Mutating a nanobody against a Sphingobium Roadblock/LAMTOR2 protein

The starting design is a nanobody (VHH) modelled against a Roadblock/LAMTOR2 domain-containing protein from Sphingobium, where it lies across several strands and their adjoining loops. All structures and outcomes here are computed rather than measured, with each effect judged by comparing predicted interfaces.

Target sequence: MSDVKGASNNAVEMMDGAVCHFMGSGMVAITSIDDEGASQAAVMGADVMGAAVNAYRAGSGDGSVGAWSYRFMGGDVIALVNREVAHSSAVVTVGDLEQALAEAA

Starting design: QVQLVESGGGLVQAGGSLRLSCAASGRTDGIVFMGWFRQAPGKEREFVAVVWWIDDGTDYAHSVKGRFTISRDNAKNTVYLQMNSLKPEDTAVYYCAVLKMLGRSNSILYWGQGTQVTVSS

Numbering is sequential along each chain and follows no antibody scheme. In the binder's CDR3, Arg104 forms a salt bridge with target Asp76, Ser105 hydrogen-bonds to target Thr93 and Asp96, and Asn106 and Ser107 bond to target Ser32 and Val91. Binder Ile108 rests on target Ser32, Ile33 and Asp34. From CDR1 and CDR2, Val32, Phe33, Trp52 and Ile54 cover a largely nonpolar patch around target Met73 and Val81. Binder Arg27 and Asp55 pair with target Asp35 and Arg71 respectively, and framework side chains gather around target Ala86.

Each round mutates the incumbent, meaning the best design so far.

Round 1. The mutations are L102E and S107N. All told, this variant is predicted to bind far more weakly than the start. Binder Leu102 lies against target Asp34, where a glutamate may be repelled, and asparagine may fit poorly where binder Ser107 meets target Val91. The variant cannot be placed reliably, so both ideas are inferences from the starting structure.

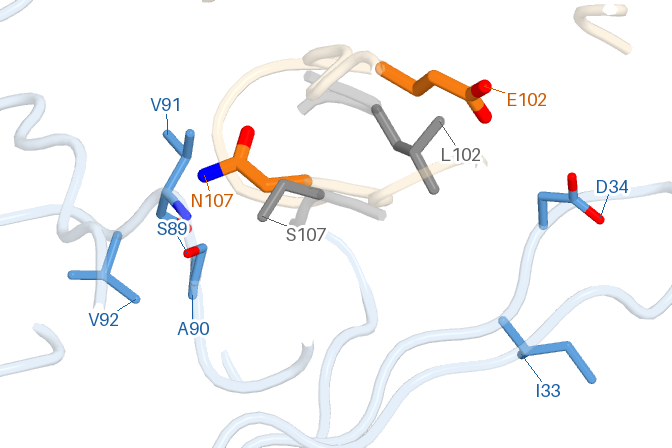
S107N and L102E are laid onto the earlier pose near target Asp34 and Val91, with old side chains gray, new ones orange and target residues blue. These views use one predicted model apiece and draw its polar contacts as dashes; the discussion ignores those that don't recur across predictions.

Round 2. If R27L with I108E is tested, it is expected to come out far behind the incumbent. Leucine cannot keep binder Arg27's salt bridge to target Asp35, and binder Glu108 would put a negative charge beside target Asp34. Either could hurt, but no dependable pose emerges.

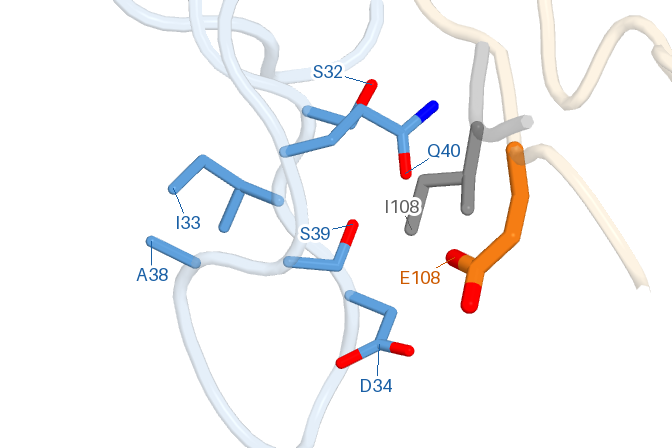
I108E is shown with target Ser32 to Asp34 and Ala38 to Gln40.

Round 3. After R27Y and N106L, the binder shows a large predicted loss in affinity. Tyrosine lacks the charge that pairs with target Asp35, and leucine cannot reproduce binder Asn106's side-chain hydrogen bonds to target Ser32 and the Asp16 backbone. The new arrangement is uncertain, and the two effects cannot be separated.

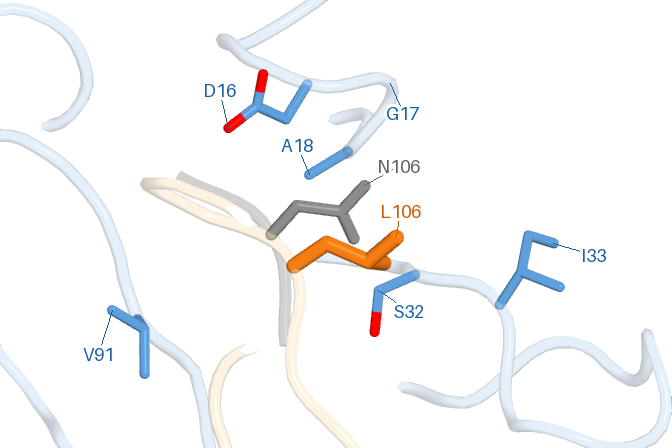
N106L is shown among target Asp16, Ala18, Ser32 and Val91.

Round 4. It seems that D59V, L102I and N106G together are unfavorable to predicted binding. The nanobody adopts a different pose, in which its Val59 meets target Val43 and its Ile102 has no lasting partner. Binder Gly106 only grazes target Gly17 and Val19, and the asparagine's hydrogen bonds are gone. Glycine may leave the loop too flexible to hold its place.

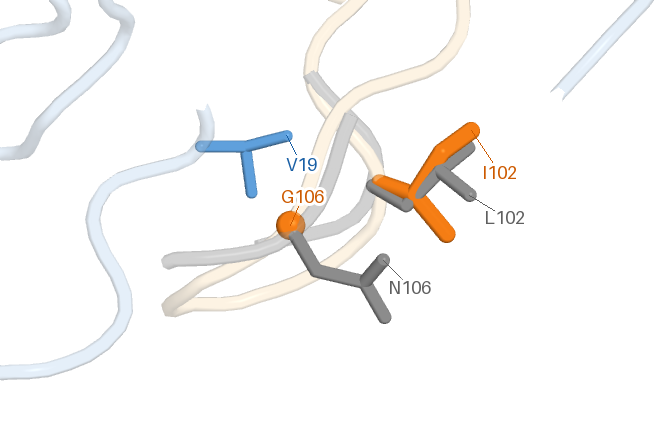
N106G and L102I are shown with target Val19, the old binder laid onto the new pose.

Round 5. With D55E and D59N, the modelled interaction loses much of its strength. The pose changes here too: binder Asp55 pairs with target Arg71, whereas Glu55 lies against target Ala86 and hydrogen-bonds to His87. Lengthening one acid and neutralizing another look like mild changes, but together they may spoil the fit around the target's arginine.

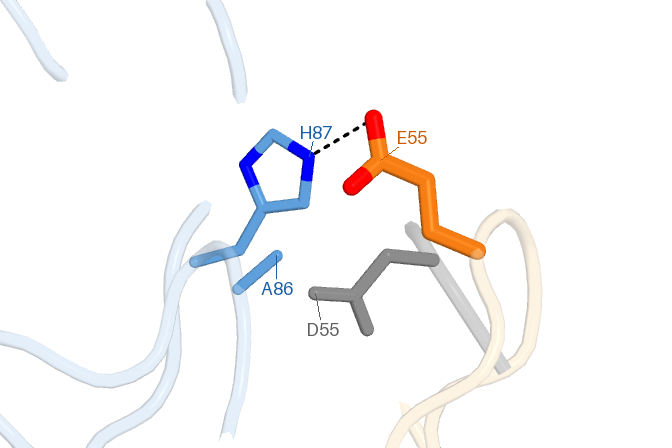
D55E is shown by target Ala86 and His87, the old binder laid onto the new pose.

Round 6. The variant carrying S105I, I108E and L109I is predicted to bind far more weakly. It has no trustworthy pose, so the old contacts are the only guide. Isoleucine lacks the hydroxyl that binder Ser105 offers to target Thr93 and Asp96, and binder Glu108 would again approach target Asp34. Both designs containing I108E fare badly, though neither isolates it.

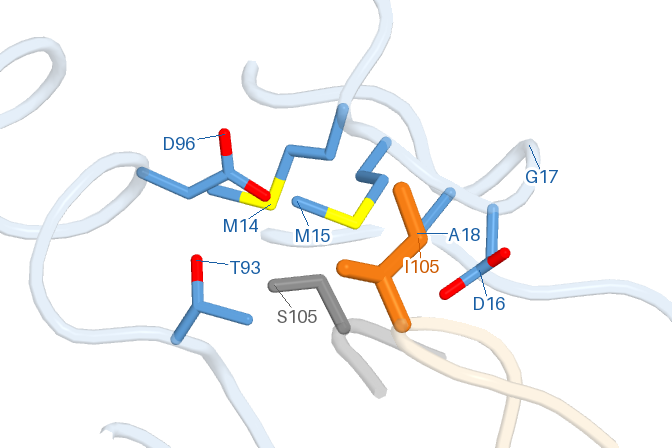
S105I is laid onto the earlier pose near target Asp16, Thr93 and Asp96.

Round 7. A design with W52Q and Y110I is expected to come out behind the incumbent. Binder Trp52 spreads over target Arg71, Ala79 and Val81, and binder Tyr110 hydrogen-bonds to target Asp34. Without them the nanobody sits differently, its Gln52 bonding to the backbone of target Ala41 and its Ile110 touching target Ala7. One or both aromatics probably help set the original orientation.

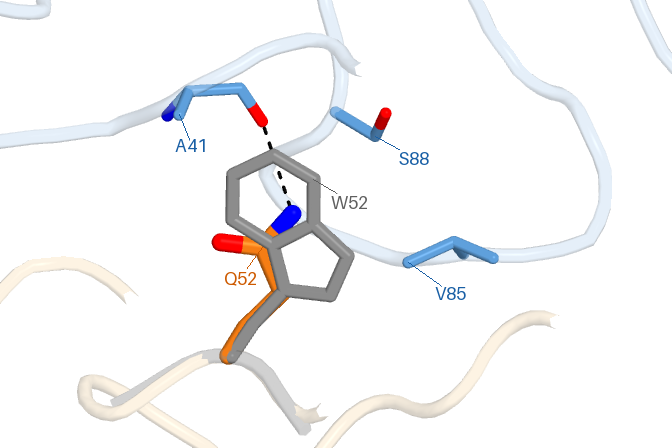
W52Q is shown with target Ala41, Val85 and Ser88, the old binder laid onto the new pose.

Round 8. F33Y and I108P bring a loss in predicted affinity. Locally both look productive: binder Tyr33 adds a hydrogen bond to target Ser89, and binder Pro108 extends its packing to target Ala38 through Gln40. However, binder Ser105 loses its bonds to target Thr93 and Asp96, and binder Leu102 leaves target Asp34. Proline may reshape the loop at its neighbors' expense.

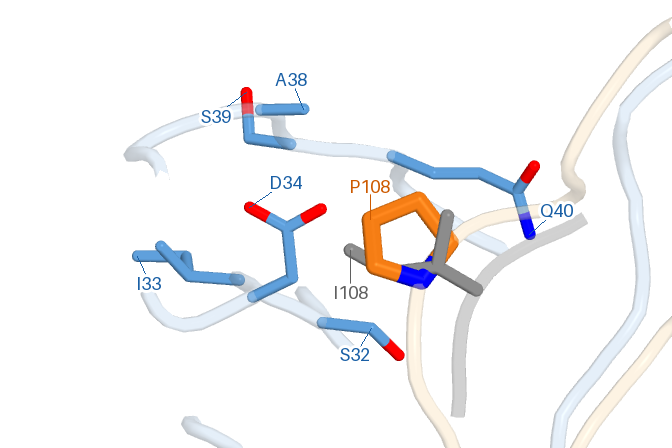
I108P is shown against target Ser32 to Asp34 and Ala38 to Gln40.

Round 9. Placed in the incumbent, F33W and L109Q appear favorable to predicted binding. Binder Trp33 keeps target Val81 and reaches Ser89. Binder Gln109 retains the backbone bond to target Gln40 and adds a hydrogen bond to target Ser89, which a leucine side chain cannot make. Binder Ser107 and Ile108 also engage target Gln40. Either mutation may be responsible, and both are carried forward.

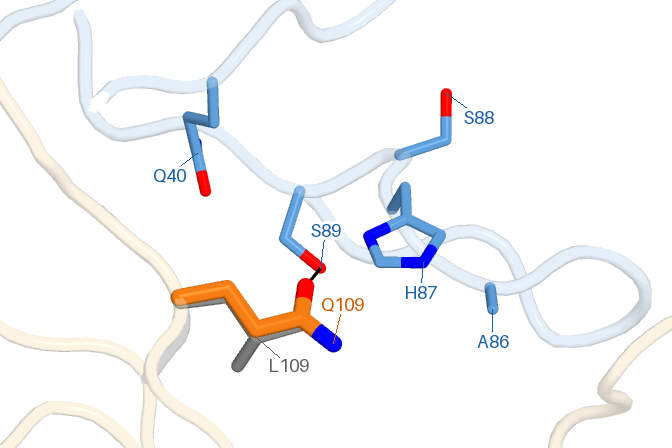
L109Q is shown with target Gln40 and Ala86 to Ser89.

Round 10. The modelled interaction of the N106S and Q109D variant loses strength against the new incumbent. Binder Ser106 still bonds to target Ser32 and Val91 but gives up Asp16 and Ala18. At binder position 109, aspartate trades the bonds to target Gln40 and Ser89 for one to His87. That trade may be costly, although it is not tested alone.

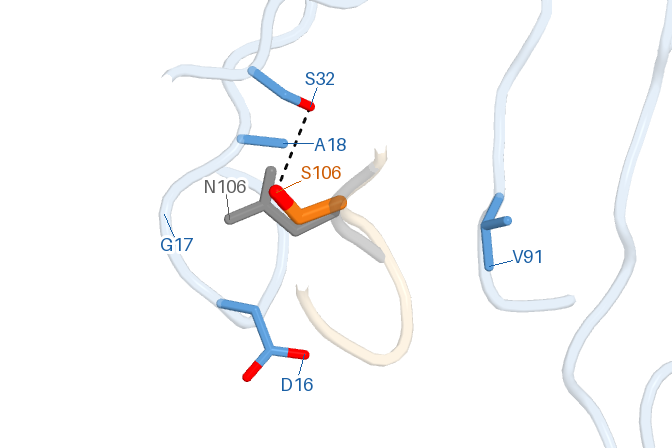
N106S is shown near target Asp16, Ala18, Ser32 and Val91.

Round 11. Taken together, W52Y, R104S and I108Q give far weaker predicted binding. Binder Tyr52 keeps target Arg71 but no longer covers Ala79 or Val81. Binder Ser104 retains a backbone bond to target Asp16 while losing the arginine's packing and its salt bridge to target Asp76. Binder Gln108 gains hydrogen bonds to target Ser32 and Ala38, apparently too little to compensate.

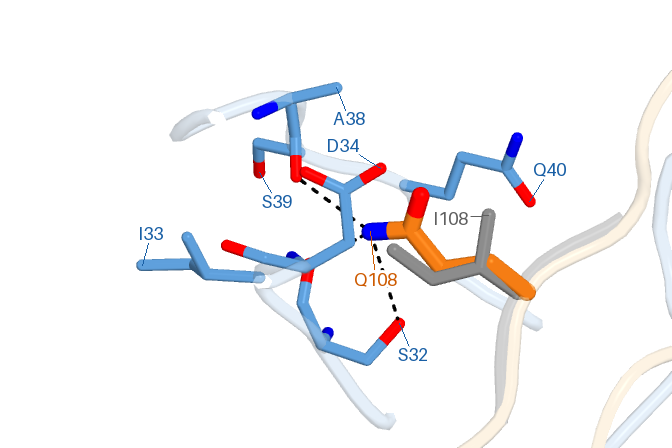
I108Q is shown with target Ser32, Asp34, Ala38 and Gln40.

Round 12. If G103H and S107M are tested together, the prediction puts them far behind the incumbent. Binder His103 finds no stable contact. Binder Met107 lies along target Ser89 to Val91, but the serine's hydrogen bonds to target Ser32, Gln40 and Val91 disappear, as do binder Arg27's salt bridges. Together with round 1, this suggests that position 107 has little room for a larger residue.

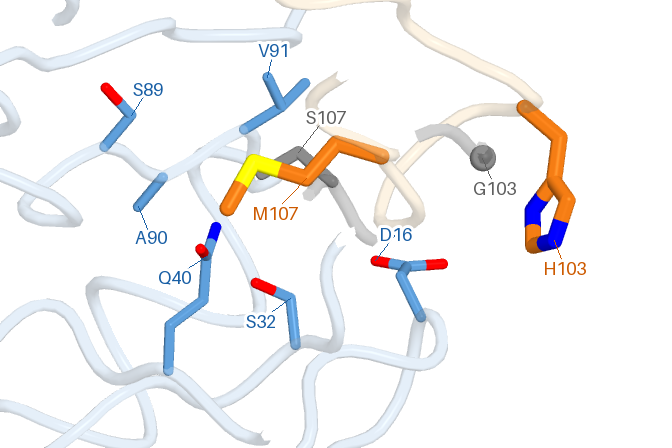
S107M and G103H are shown with target Asp16, Ser32, Gln40 and Val91.

Round 13. After I54L, N106S and I108F, the binder shows a gain in predicted affinity. Binder Phe108 spreads across target Asp34, Ala38, Ser39 and Gln40, a surface that plausibly suits a broad, uncharged ring. Binder Ser106 keeps the backbone pairing with target Val91, while binder Leu54 only brushes target Phe72 and Met73. All three are carried forward, with the credit shared. Serine is evidently acceptable at 106 here, which makes Q109D the likelier liability in round 10.

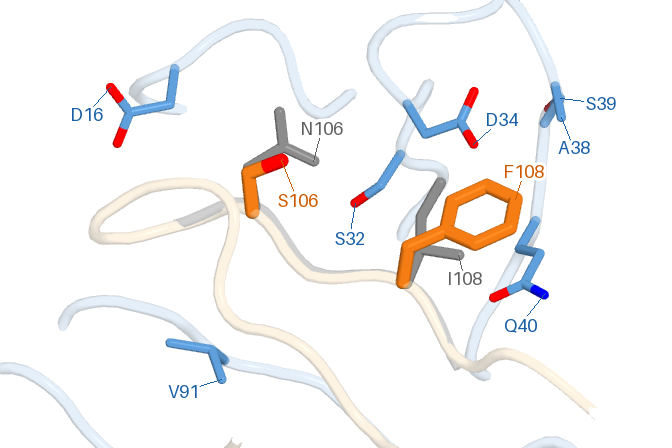
I108F and N106S are shown with target Asp34, Ala38 to Gln40 and Val91.

Round 14. It seems that W33F and L102V are favorable to modelled binding. The restored binder Phe33 touches target Val81 and Ser89 just as tryptophan does, and binder Val102 lets go of target Asp34. Binder Leu54 settles onto target Met73, but otherwise the contacts do little to explain the gain. Both mutations enter the incumbent.

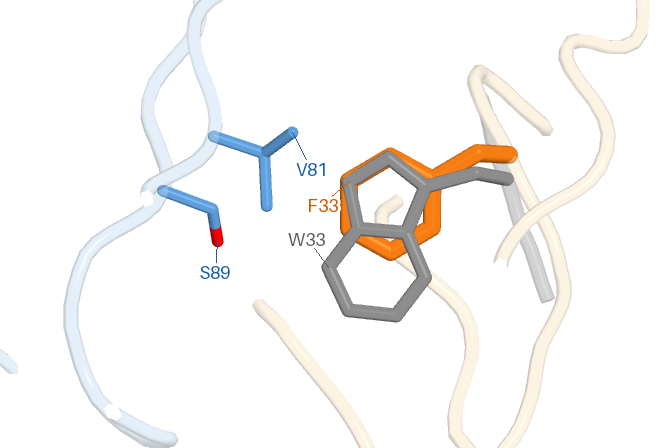
W33F is shown beside target Val81 and Ser89.

Round 15. With L99R, R104K and F108L, the computed interaction loses a great deal of strength. No convincing pose is found. Arginine would put bulk and charge where binder Leu99 meets target Ser89, and leucine offers less surface than binder Phe108. Lysine keeps the charge of binder Arg104 but may not span target Asp16 and Asp76 as the arginine now does.

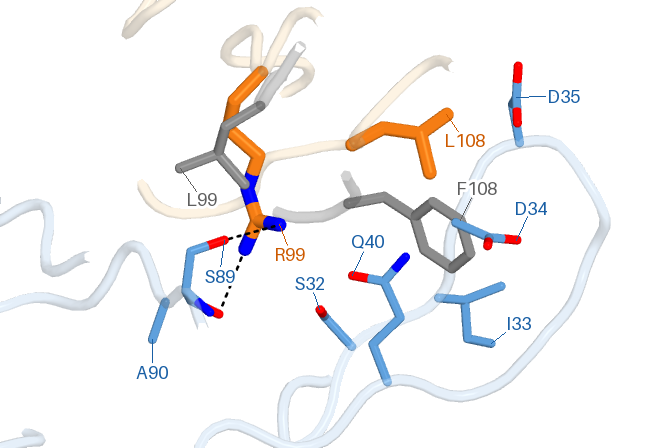
F108L and L99R are shown with target Ser32 to Asp35, Gln40 and Ser89.

Round 16. All told, the L54I and S106D variant is predicted to bind more weakly. Binder Ile54 still touches target Met73, and binder Asp106 keeps the backbone bond to target Val91, while binder Gln1 loses a hydrogen bond to target Asp35. These contacts explain little. One possibility is that an acid at 106 is unwelcome near target Asp16.

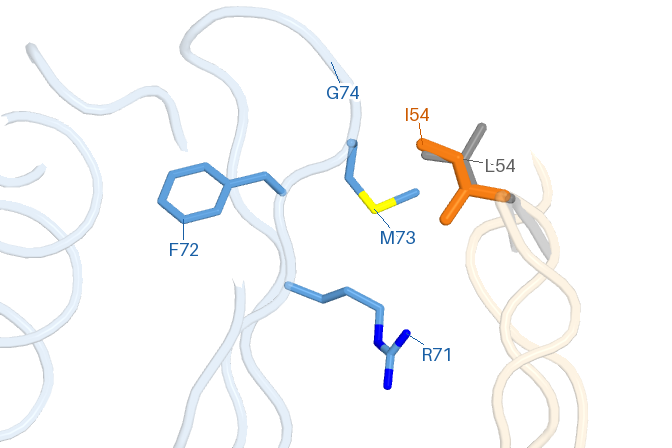
L54I is shown beside target Arg71 to Gly74.

Round 17. The pair G103T and R104E is expected to come out far behind the incumbent. Reversing the charge of binder Arg104 would replace its salt bridges to target Asp16 and Asp76 with repulsion, and threonine may restrict a turn that glycine allows. Both reasons are inferred, since the variant's placement is unresolved.

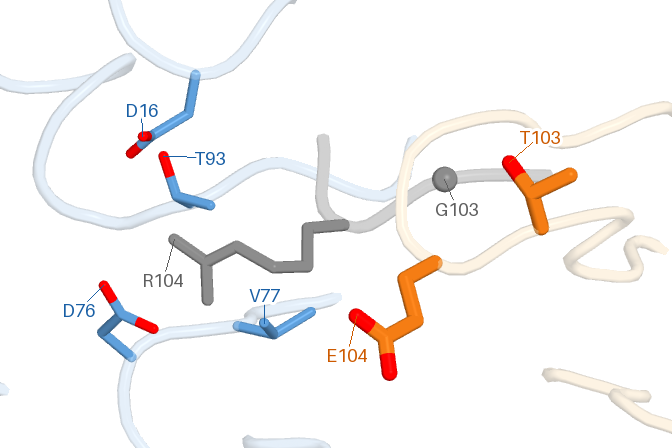
R104E and G103T are laid onto the earlier pose by target Asp16, Asp76, Val77 and Thr93.

Round 18. After V32T, D59R and F108M, the binder shows a large loss in predicted affinity. In the incumbent, binder Asp59 bonds to target Ser69, pairs with Arg71 and lies against Arg83, so an arginine here would face like charges. Threonine adds polarity against target Met73 and Val91, and methionine removes the ring at binder position 108. With no reliable pose, any of these could contribute.

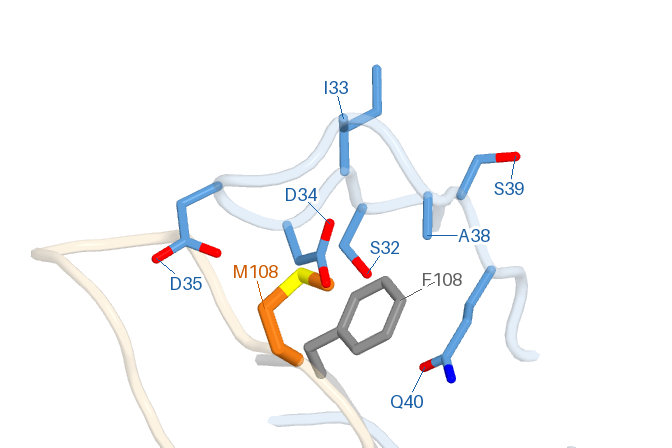
F108M is laid onto the earlier pose near target Ser32 to Asp35 and Ala38 to Gln40.

The best design overall comes from round 14. It carries I54L, L102V, N106S, I108F and L109Q, with Phe33 back as it began. Its interface is modelled with confidence, and it is predicted to bind far better than the start.

Final design: QVQLVESGGGLVQAGGSLRLSCAASGRTDGIVFMGWFRQAPGKEREFVAVVWWLDDGTDYAHSVKGRFTISRDNAKNTVYLQMNSLKPEDTAVYYCAVLKMVGRSSSFQYWGQGTQVTVSS

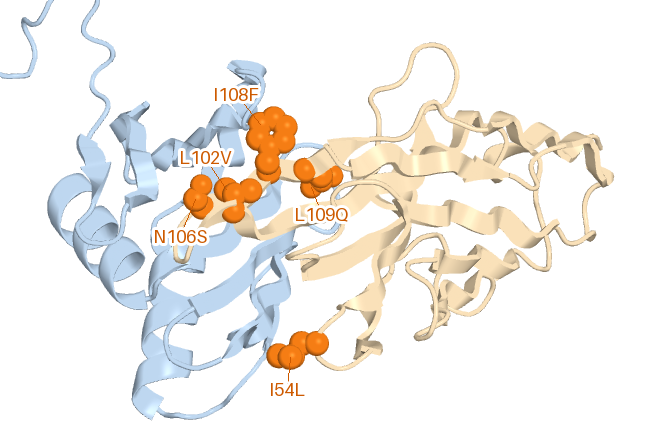
The whole final complex is shown with the target pale blue, the binder pale orange and the side chains that differ from the start as orange spheres.

What this target wants must be inferred from mutations made in groups. The predictions favor a CDR3 held against target Val91 to Thr93. On the binder, that means arginine at 104 to meet target Asp16 and Asp76, followed by small, neutral, polar residues at 105 to 107. They also favor a broad aromatic at 108, over the target surface from Ser32 to Gln40, and glutamine at 109 to reach target Ser89.

Elsewhere, the predictions favor nonpolar binder side chains at 32, 33, 52 and 54 over target Met73, Ala79 and Val81, with tryptophan kept at 52. They retain complementary charges as well: binder Arg27 opposite target Asp35, and binder Asp55 and Asp59 opposite target Arg71. Designs fare worse in the predictions when they include acids at binder positions 102, 104, 106, 108 or 109, arginine at 59 or 99, larger residues at 103 or 107, or glycine at 106 or proline at 108. A new contact is best judged alongside whatever the rest of the loop gives up to make it.